# Side-chain chemistry at an antibody interface with a phage protein

The site on this target, a terminal repeat-encoded protein from an unclassified Caudoviricetes phage, mixes hydrophobic and aromatic side chains with acids and bases on a surface built mostly of strands. A binder has to cover the nonpolar groups without leaving nearby charges buried and unpaired. All structures and effects described here are computed predictions, and none has been confirmed by experiment.

Target sequence: MNLIFERDDWSVDHEIIIKFKDGNFDWIDPLVSVHEDDGKLVVENERGHTYDYMLDDIEKYRIRVYSSEDIYDVEG

Starting antibody Fv: VH: QVQLVQSGAEVKKPGSSVKVSCKASGGTFSEMDLSWVRQAPGQGLEWMGGIIIDLDVINYAQKFQGRVTITADESTSTAYMELSSLRSEDTAVYYCARDTPYGPGALDIWGQGTMVTVSS VL: DIQMTQSPSTLSASVGDRVTITCRASRDISKRLAWYQQKPGKAPKLLIYLASSLQSGVPSRFSGSGSGTEFTLTISSLQPDDFATYYCQQFLGFGDSTFGGGTKVEIK

Folding the sequences together gives this model.
């Protein structure tokens, strides 16, 4: 397991946008965590839903913060 | 100081297409998220679609799905919106606008607008 | 789609008045709401993002509040420069944004 993102300031929202190699995309918020595990990108939202994406299907992704004070832009 | 400068006014016939350009300066174009918003005379604002330039992710409002195409050219720092099958109700000012980095979806920098008139 | 109901559609006020404009969302949009000011012939100007965060350069007499489905823009003491049309906007995600119908603030 390789941790990519973990929410540590619960006053701040985050999102992930995932671009797939086939041209489609997915969008998940509010984020709790993103990690890589066994060839997958594993995304968890605030409601406890988990989403598994095969890394081989992903072209790139971006994690972004909704804070007026801080902005995180993370791409894979 | 980011600026968005749009192409000039256009007069079009019904059934044709229009392509509006939006040139960015003063920032890093590839890091911008842009939206297209229109406003018919005397009417409110209407979101048409947007692009995340770095990811090349594009999405359209359902009302315009199938008629609108949004593109970007990083070599010229220019985004484009093309609306096809024009009708008289497409007469409007068309804006490009940048999503604020602090709250995606909120539009902090706007182009000057491009008037498109559709008349027979 | 999320409908945004903005009220009133027109408001008459005098300089110095406290002005309140409301937006109601057809479902819970969390804090994902912005407010804009627009003057005739000009592009809209962002005032408030994330329901209550004041955009840089906007006077402190503007404030936003609200939660879930009910949102308010307040101008604490109306100035001559504030006669304009105001719009709310929801942005609950990249591909889902709608504006309220607008509120025109006019001289009484």
């Amino acid at each position: 397991m390789n941790l990519i993102f973990e929410r540590d300031d619960w006053s701040v929202d985050h999102e992930i946008i995932i671009k797939f190699k086939d041209g489609n995309f997915d969008w998940i918020d509010p984020l709790v965590s993103v990690h890589e595990d066994d060839g997958k990108l594993v995304v968890e939202n605030e409601r406890g839903h988990t989403y598994d994406y095969m890394l081989d299907d992903i072209e790139k992704y971006r994690i972004r913060v909704y804070s007026s004070e801080d902005i995180y832009d993370v791409e894979g | 100081q980011v600026q968005l400068v749009q192409s000039g006014a256009e007069v079009k016939k019904p059934g044709s297409s229009v392509k509006v350009s939006c040139k960015a300066s003063g920032g890093t174009f590839s890091e911008m998220d842009l939206s297209w918003v229109r406003q018919a005379p005397g009417q409110g604002l209407e979101w048409m679609g947007g692009i995340i330039i770095d990811l090349d992710v594009i999405n359209y409002a359902q009302k315009f799905q199938g008629r609108v195409t949004i593109t970007a050219d990083e070599s010229t720092s220019t985004a484009y919106m093309e609306l096809s099958s024009l009708r008289s109700e497409d007469t409007a000012v068309y804006y490009c606008a940048r999503d604020t980095p602090y709250g995606p979806g909120a539009l902090d920098i706007w182009g000057q607008g491009t008037m498109v008139t559709v008349s027979s | 789609d999320i409908q945004m109901t903005q009220s009133p559609s027109t408001l008459s006020a005098s300089v110095g008045d406290r002005v309140t404009i409301t937006c109601r969302a057809s479902r819970d949009i969390s804090k994902r709401l912005a407010w804009y000011q627009q003057k005739p012939g000009k592009a809209p100007k962002l005032l408030i993002y994330l329901a209550s965060s004041l955009q840089s350069g906007v006077p402190s007499r503007f404030s936003g509040s609200g939660s879930g489905t009910e949102f308010t823009l307040t101008i604490s003491s109306l100035q001559p420069d504030d006669f304009a049309t105001y719009y709310c906007q929801q942005f609950l995600g990249f591909g889902d944004s709608t504006f309220g119908g607008g509120t025109k603030v006019e001289i009484k």

Binder residues are marked HC (heavy chain) or LC (light chain) and numbered sequentially along each chain; unmarked residues belong to the target. Each trial mutates the running best and is compared with it, and mutations carry forward only when the variant becomes the new running best.

## The aromatic contacts and the basic patch

Trial 1 changes HC tyrosine 102 to phenylalanine and HC glycine 103 to leucine in CDR-H3, and LC glycine 93 to tyrosine in CDR-L3. Computed binding goes down. HC Phe102 trades packing on Ser67 and Ile71 for Val65 and Val74, and forms backbone hydrogen bonds with Tyr66 and Ser67. HC Leu103 and LC Tyr93 cover Tyr66 and Trp27, which the glycines only grazed. These gains may be offset by HC Val57 leaving Ile17.

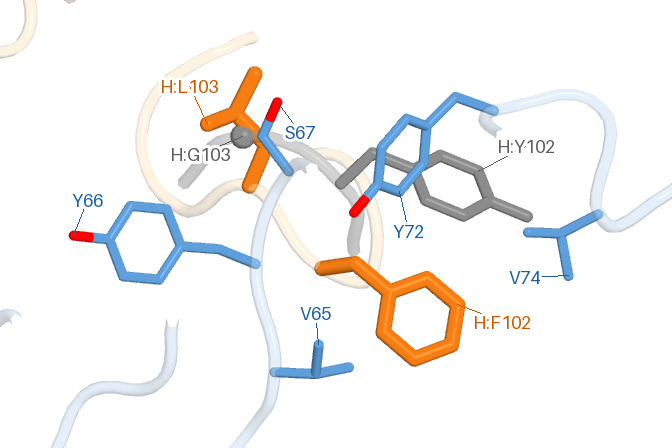
HC tyrosine 102 to phenylalanine and glycine 103 to leucine near Val65, Tyr66 and Ser67, with the old binder overlaid on the new pose (old side chains gray, new orange, target blue). Dashes in these pictures mark polar contacts in a single prediction; only those that persist from model to model count as bonds in the text.

Trial 2 changes HC isoleucine 52 to valine and HC aspartate 54 to glutamate in CDR-H2, and LC phenylalanine 94 to methionine in CDR-L3. Predicted affinity rises, making this the running best. HC Asp54 sat near the like charge of Glu75; the longer glutamate reaches Arg62 for a salt bridge and keeps the backbone hydrogen bond to Lys60. HC Val52 still packs on Ile17, while LC position 94 moves from Phe25 to Trp27. Better charge pairing plausibly contributes, although no mutation is tested alone.

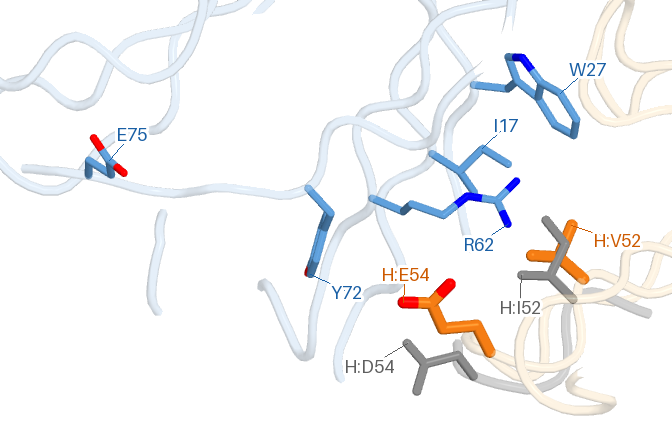
HC aspartate 54 to glutamate and isoleucine 52 to valine, with Ile17, Arg62 and Glu75.

Trial 3 changes HC aspartate 33 to glutamate in CDR-H1 and HC valine 57 to tyrosine in CDR-H2. Predicted affinity falls sharply, and the complex cannot be placed reliably. HC Asp33 formed salt bridges with Arg62 and Arg64, and HC Val57 nestled against Ile17, Lys19 and Phe25. Either larger side chain could upset that fit.

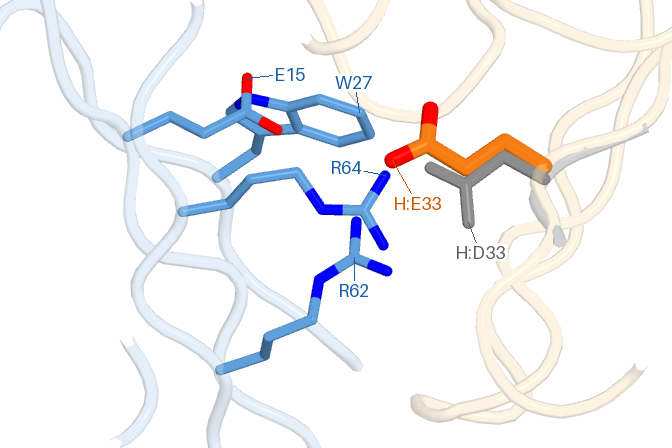
HC aspartate 33 to glutamate, overlaid on the earlier pose near Glu15, Arg62 and Arg64.

## CDR-H2 and the surface around Ile17

Trial 4 changes HC leucine 55 to glutamine in CDR-H2, HC tyrosine 102 to asparagine, and LC leucine 50 to phenylalanine in CDR-L2. The variant is a far poorer predicted binder, with no dependable pose. HC Tyr102 and LC Leu50 only brushed the target around Tyr66, whereas HC Leu55 packed on Ile17, Lys60, Tyr61 and Arg62. A polar amide probably suits that environment poorly, since it includes the hydrocarbon stems of the basic residues.

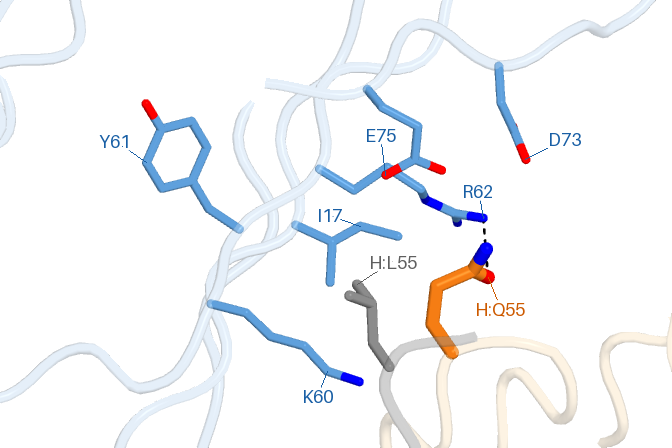
HC leucine 55 to glutamine among Ile17, Lys60, Tyr61 and Arg62.

Trial 5 changes HC leucine 55 and HC tyrosine 102 both to phenylalanine, and computed binding goes down steeply. HC Phe55 keeps the leucine's partners and adds packing on Lys19, while HC Phe102 settles on Ser67. However, the pose shifts, separating HC Val52 from Ile17, HC Glu54 from Arg62 and HC Val57 from Lys19. The ring may fit only by displacing its neighbors.

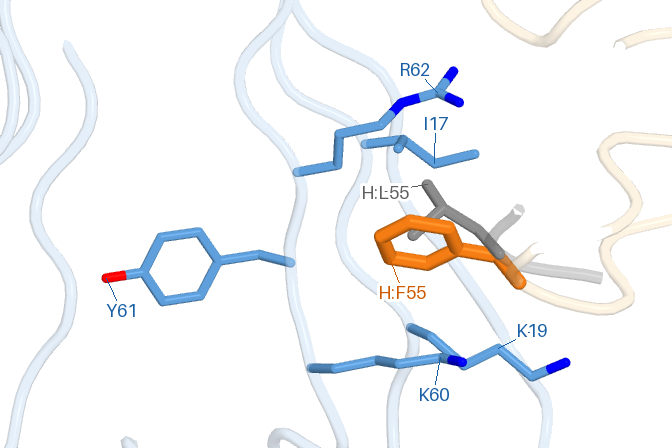
HC leucine 55 to phenylalanine, with Ile17, Lys19 and Arg62.

Trial 6 changes HC valine 57 to tryptophan and, in CDR-L1, LC arginine 32 to valine. The variant is predicted to bind much more weakly, and its position is uncertain. Valine cannot reproduce the arginine's salt bridge with Asp29 or its hydrogen bond to Tyr66, and tryptophan may be too bulky for the niche by Ile17 and Phe25.

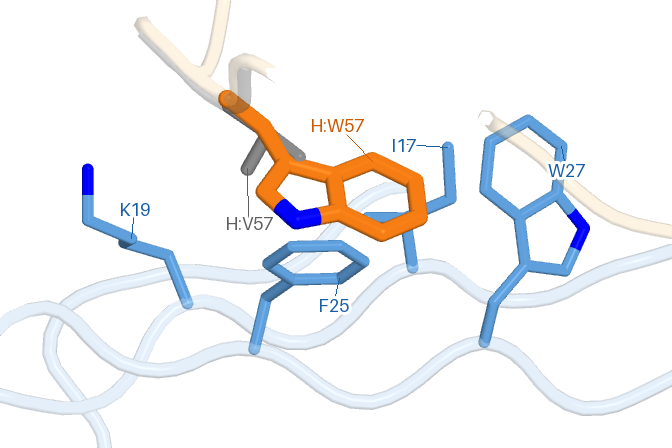
HC valine 57 to tryptophan, overlaid on the earlier pose near Ile17, Lys19 and Phe25.

Trial 7 changes HC isoleucine 58 to asparagine and HC asparagine 59 to serine, both in CDR-H2. Predicted affinity decreases. HC position 58 merely grazes Phe25 either way, but HC Ser59 seems too short to pack on that ring as asparagine did. HC Gly103 also loses its backbone hydrogen bond with Tyr66.

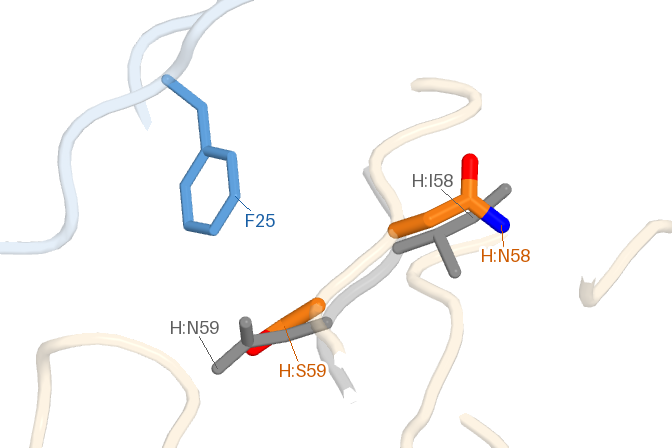
HC asparagine 59 to serine and isoleucine 58 to asparagine beside Phe25.

Trial 8 changes HC aspartate 56 to glycine in CDR-H2 and HC glycine 103 to aspartate, giving a poorer predicted binder. HC position 56 keeps its hydrogen bond to Lys19, which needs only the backbone. HC Asp103 loses the glycine's bond with Tyr66 and finds no stable partner, which may explain the decline.

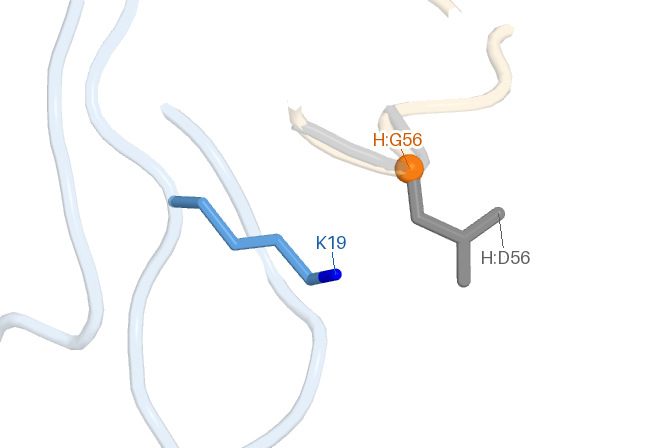
HC aspartate 56 to glycine beside Lys19.

Trial 9 changes HC leucine 55 to phenylalanine and HC tyrosine 102 to alanine. Predicted affinity falls a long way. HC Phe55 extends its packing to Lys19 and Ile71, and HC Ala102 only skims Tyr66. The pose shifts, breaking the HC Glu54 salt bridge and the contacts of HC Asp56 and HC Val57 with Lys19. The resemblance to trial 5 points toward the shared phenylalanine.

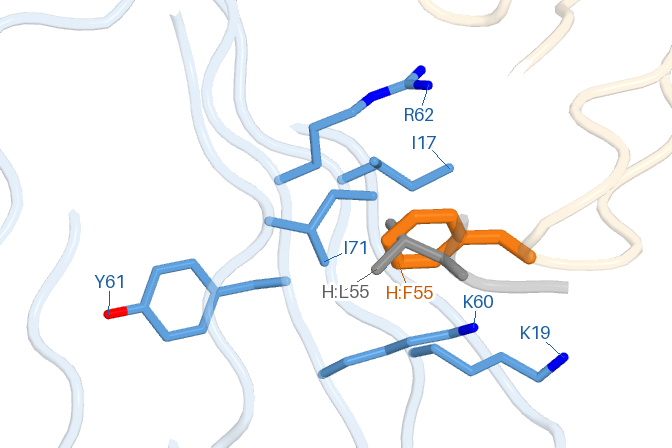
HC leucine 55 to phenylalanine, with Ile17, Lys19, Arg62 and Ile71.

## The Tyr66 and Lys19 sides of the site

Trial 10 changes HC glycine 103 to threonine and, in CDR-L3, LC phenylalanine 91 to glutamine. Computed binding goes up, and the variant becomes the running best. HC Thr103 packs on Tyr66 in place of the glycine's backbone bond, and LC Gln91 lightly touches the same residue, where phenylalanine had no lasting contact. In the shifted pose, HC Thr100 gains a backbone hydrogen bond to Arg64 and HC Tyr102 meets Asp70. These gains apparently outweigh losses in CDR-H2, including the HC Glu54 salt bridge, which therefore seems dispensable.

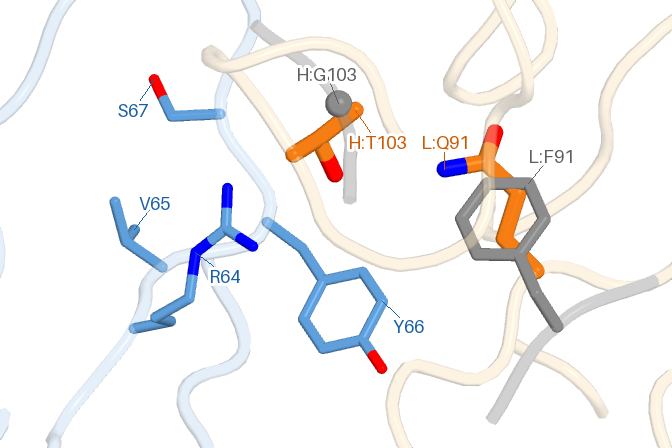
HC glycine 103 to threonine and LC phenylalanine 91 to glutamine near Arg64 and Tyr66, with the old binder overlaid on the new pose.

Trial 11 changes HC leucine 55 to aspartate, HC aspartate 56 to tyrosine and, in CDR-H3, HC proline 101 to lysine. Predicted affinity decreases greatly, leaving no trustworthy pose. A carboxylate replaces the leucine that covered Ile17 and Lys60, tyrosine removes an acid beside Lys19, and lysine adds positive charge where proline grazed Arg64. Any of these could be costly.

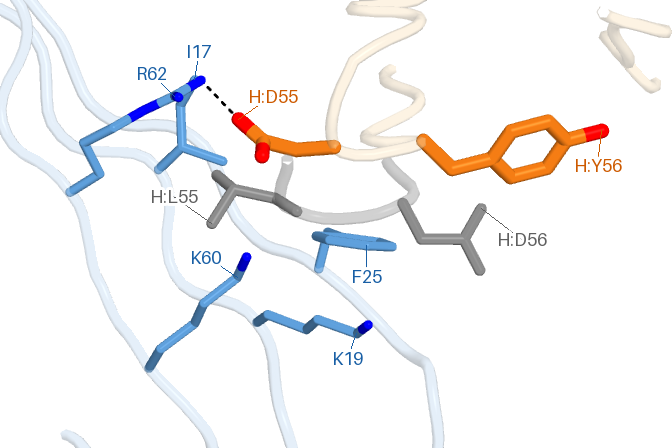
HC leucine 55 to aspartate and aspartate 56 to tyrosine near Ile17, Lys19 and Lys60.

Trial 12 changes HC valine 57 to tyrosine, LC leucine 50 to phenylalanine and, in CDR-L3, LC leucine 92 to isoleucine. The result is a much poorer predicted binder. LC Phe50 adds Ser68 to its contacts with Tyr66 and Ser67, and LC Ile92 stays on Trp27. However, HC Tyr57 and HC Asp56 lose their hold on Lys19, and LC Met94 leaves Phe25 and Trp27, consistent with crowding by the tyrosine.

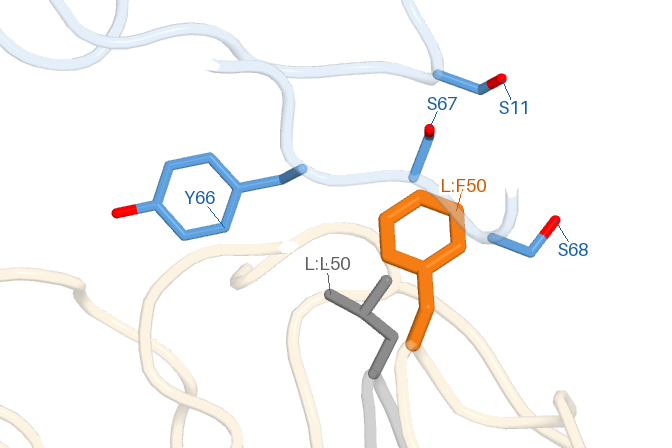
LC leucine 50 to phenylalanine beside Tyr66, Ser67 and Ser68.

## CDR-H3, CDR-H1 and the charged surface

Trial 13 changes HC aspartate 99 to glutamate and HC proline 104 to isoleucine in CDR-H3, and LC leucine 92 to glycine. The variant is predicted to bind more tightly and becomes the running best. Proline packed on Glu15, Arg64 and Tyr66; HC Ile104 exchanges Arg64 for Asp13, to which it also makes a backbone hydrogen bond. That bond plausibly uses the amide hydrogen that proline lacks. HC Glu99 grazes Tyr66 instead of Arg64, and LC Gly92 largely withdraws from Trp27. The shifted pose returns HC Val52 to Ile17 and lets HC Glu31 replace HC Thr100 in bonding to Arg64.

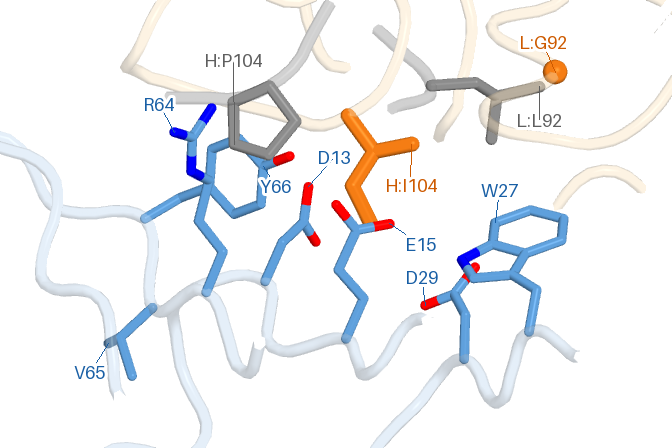
HC proline 104 to isoleucine and LC leucine 92 to glycine, with Asp13, Glu15, Trp27 and Tyr66.

Trial 14 changes HC glutamate 31 to aspartate in CDR-H1 and HC isoleucine 104 to proline. Computed binding goes down markedly. HC Asp31 preserves the backbone bond to Arg64, so the likelier cause is HC Pro104, which loses the hydrogen bond to Asp13 and the packing on Glu15.

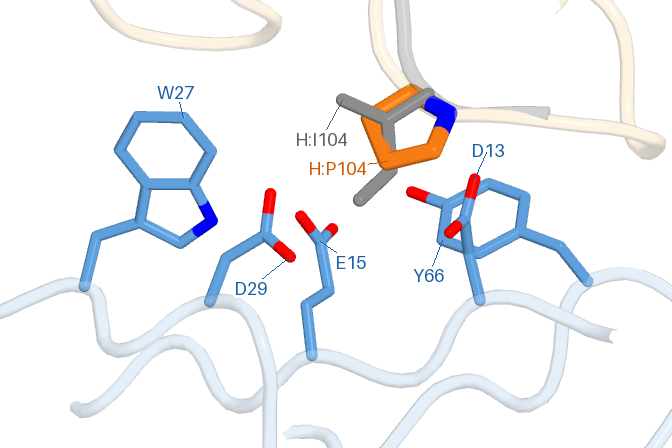
HC isoleucine 104 to proline near Asp13, Glu15 and Tyr66.

Trial 15 changes HC methionine 32 to leucine in CDR-H1, HC isoleucine 104 to proline and LC glycine 92 to leucine. Predicted affinity falls heavily. Neither side chain at HC position 32 engages the target, and proline gives up the same contacts as in trial 14. LC Leu92 regains Trp27, but LC Met94 leaves Ile17 and HC Glu54 stops packing on Glu75.

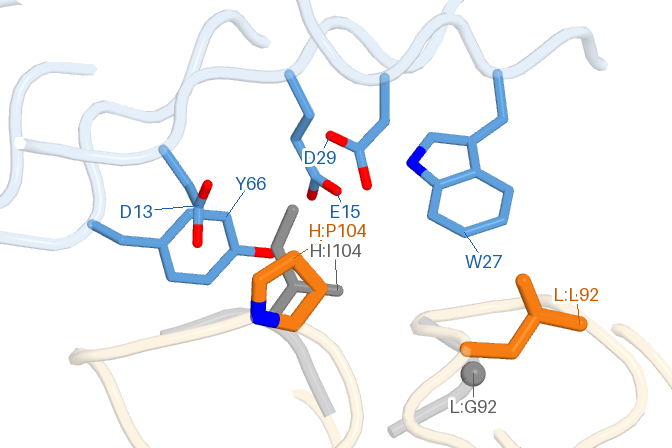
HC isoleucine 104 to proline and LC glycine 92 to leucine, with Asp13, Glu15 and Trp27.

Trial 16 changes HC glutamate 31 to arginine, HC aspartate 33 to glycine and, in CDR-L3, LC glycine 95 to alanine. The variant is predicted to bind far more weakly and has no well-defined pose. Removing HC Asp33 forfeits the salt bridges to Arg62 and Arg64, while HC Arg31 brings a like charge toward them. This probably matters more than the change at LC Gly95, which only skimmed Trp27.

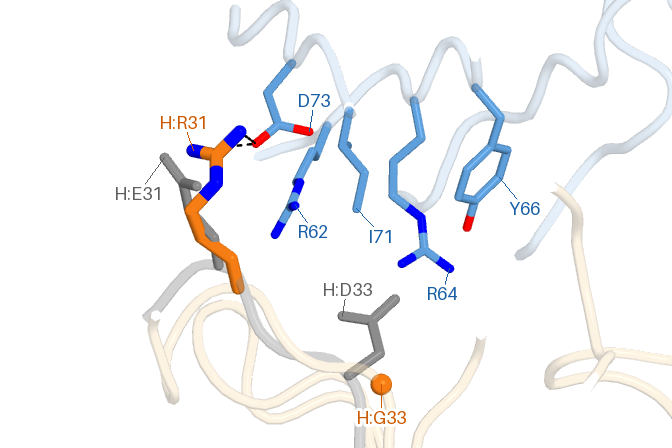
HC glutamate 31 to arginine and aspartate 33 to glycine near Arg62 and Arg64.

Trial 17 changes HC isoleucine 58 to alanine, HC threonine 100 to histidine and HC isoleucine 104 to proline. Predicted affinity is about the same. HC Ala58 still grazes Phe25, HC His100 loses a faint contact with Tyr66, and proline again lacks the Asp13 bond. Here, though, the pose shifts: HC Pro104 packs on Arg64 and Tyr66, HC Glu99 forms a salt bridge with Arg64, and HC Asp33 escapes the like charge of Glu15. The cost of proline thus appears to depend on its surroundings.

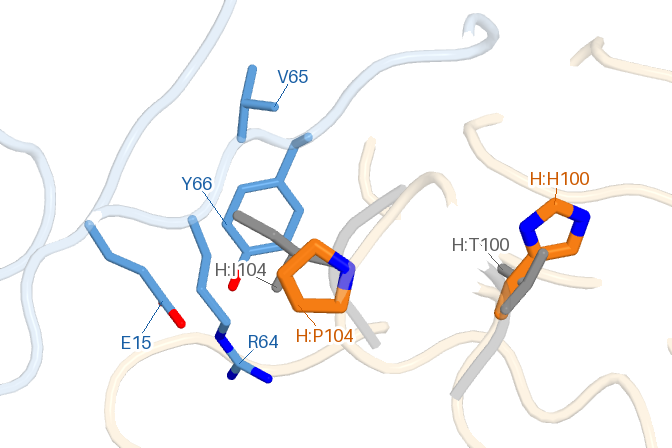
HC isoleucine 104 to proline and threonine 100 to histidine near Glu15, Arg64 and Tyr66, with the old binder overlaid on the new pose.

Trial 18 changes HC valine 57 to proline, LC arginine 32 to lysine and LC glycine 95 to alanine. Predicted affinity decreases sharply, and no credible pose emerges. Proline may distort CDR-H2 where valine met Ile17, Lys19 and Phe25. Lysine keeps the charge but may not span Asp13 and Asp29 as the arginine's broad guanidinium group did.

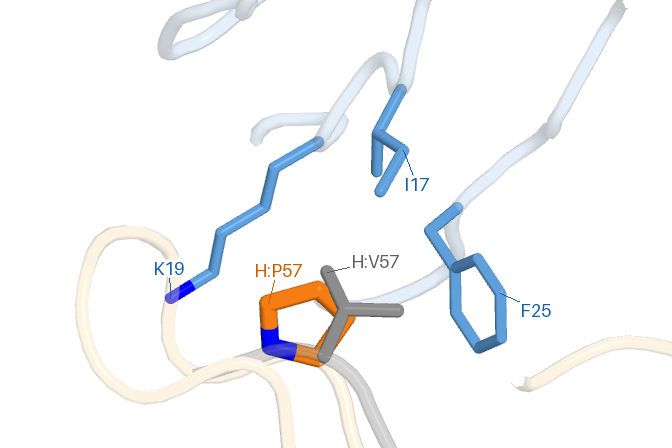
HC valine 57 to proline, with Ile17, Lys19 and Phe25.

## The whole interface

The best design overall comes from trial 13 and carries the mutations of trials 2, 10 and 13. It is a far better predicted binder than the starting Fv, and its interface is modelled with confidence.

Final Fv: VH: QVQLVQSGAEVKKPGSSVKVSCKASGGTFSEMDLSWVRQAPGQGLEWMGGIVIELDVINYAQKFQGRVTITADESTSTAYMELSSLRSEDTAVYYCARETPYTIGALDIWGQGTMVTVSS VL: DIQMTQSPSTLSASVGDRVTITCRASRDISKRLAWYQQKPGKAPKLLIYLASSLQSGVPSRFSGSGSGTEFTLTISSLQPDDFATYYCQQQGGMGDSTFGGGTKVEIK

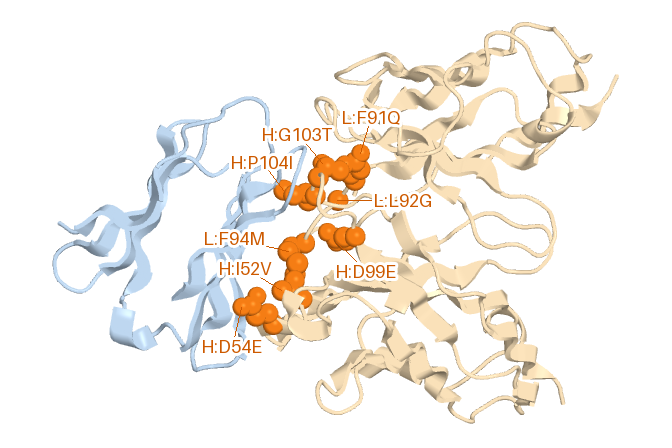
The final complex, with the target pale blue, the binder pale orange and side chains that differ from the start as orange spheres.

Because mutations come in groups, preferences at single positions remain inferences. The predictions favor compact aliphatic side chains on the surface around Ile17, Lys19 and Phe25, supplied by HC Leu55 and HC Val57 with support from HC Val52 and HC Asn59. Flexible LC Met94 extends this cover to Trp27. They also favor complementary charges: HC Asp33 against Arg62 and Arg64, HC Asp56 by Lys19, and LC Arg32 between Asp13 and Asp29. In CDR-H3, HC Thr103 and HC Ile104 both end up hydrogen-bonded to Asp13, with the isoleucine also packing on Glu15 and Tyr66.

The changes to avoid, on these predictions, are aromatic or polar residues at HC position 55, rings at HC position 57, and replacement of HC Asp33 or LC Arg32, even with the charge preserved. Proline at HC position 104 is risky unless other contacts compensate. Added bulk is a poor trade when it dislodges neighboring contacts.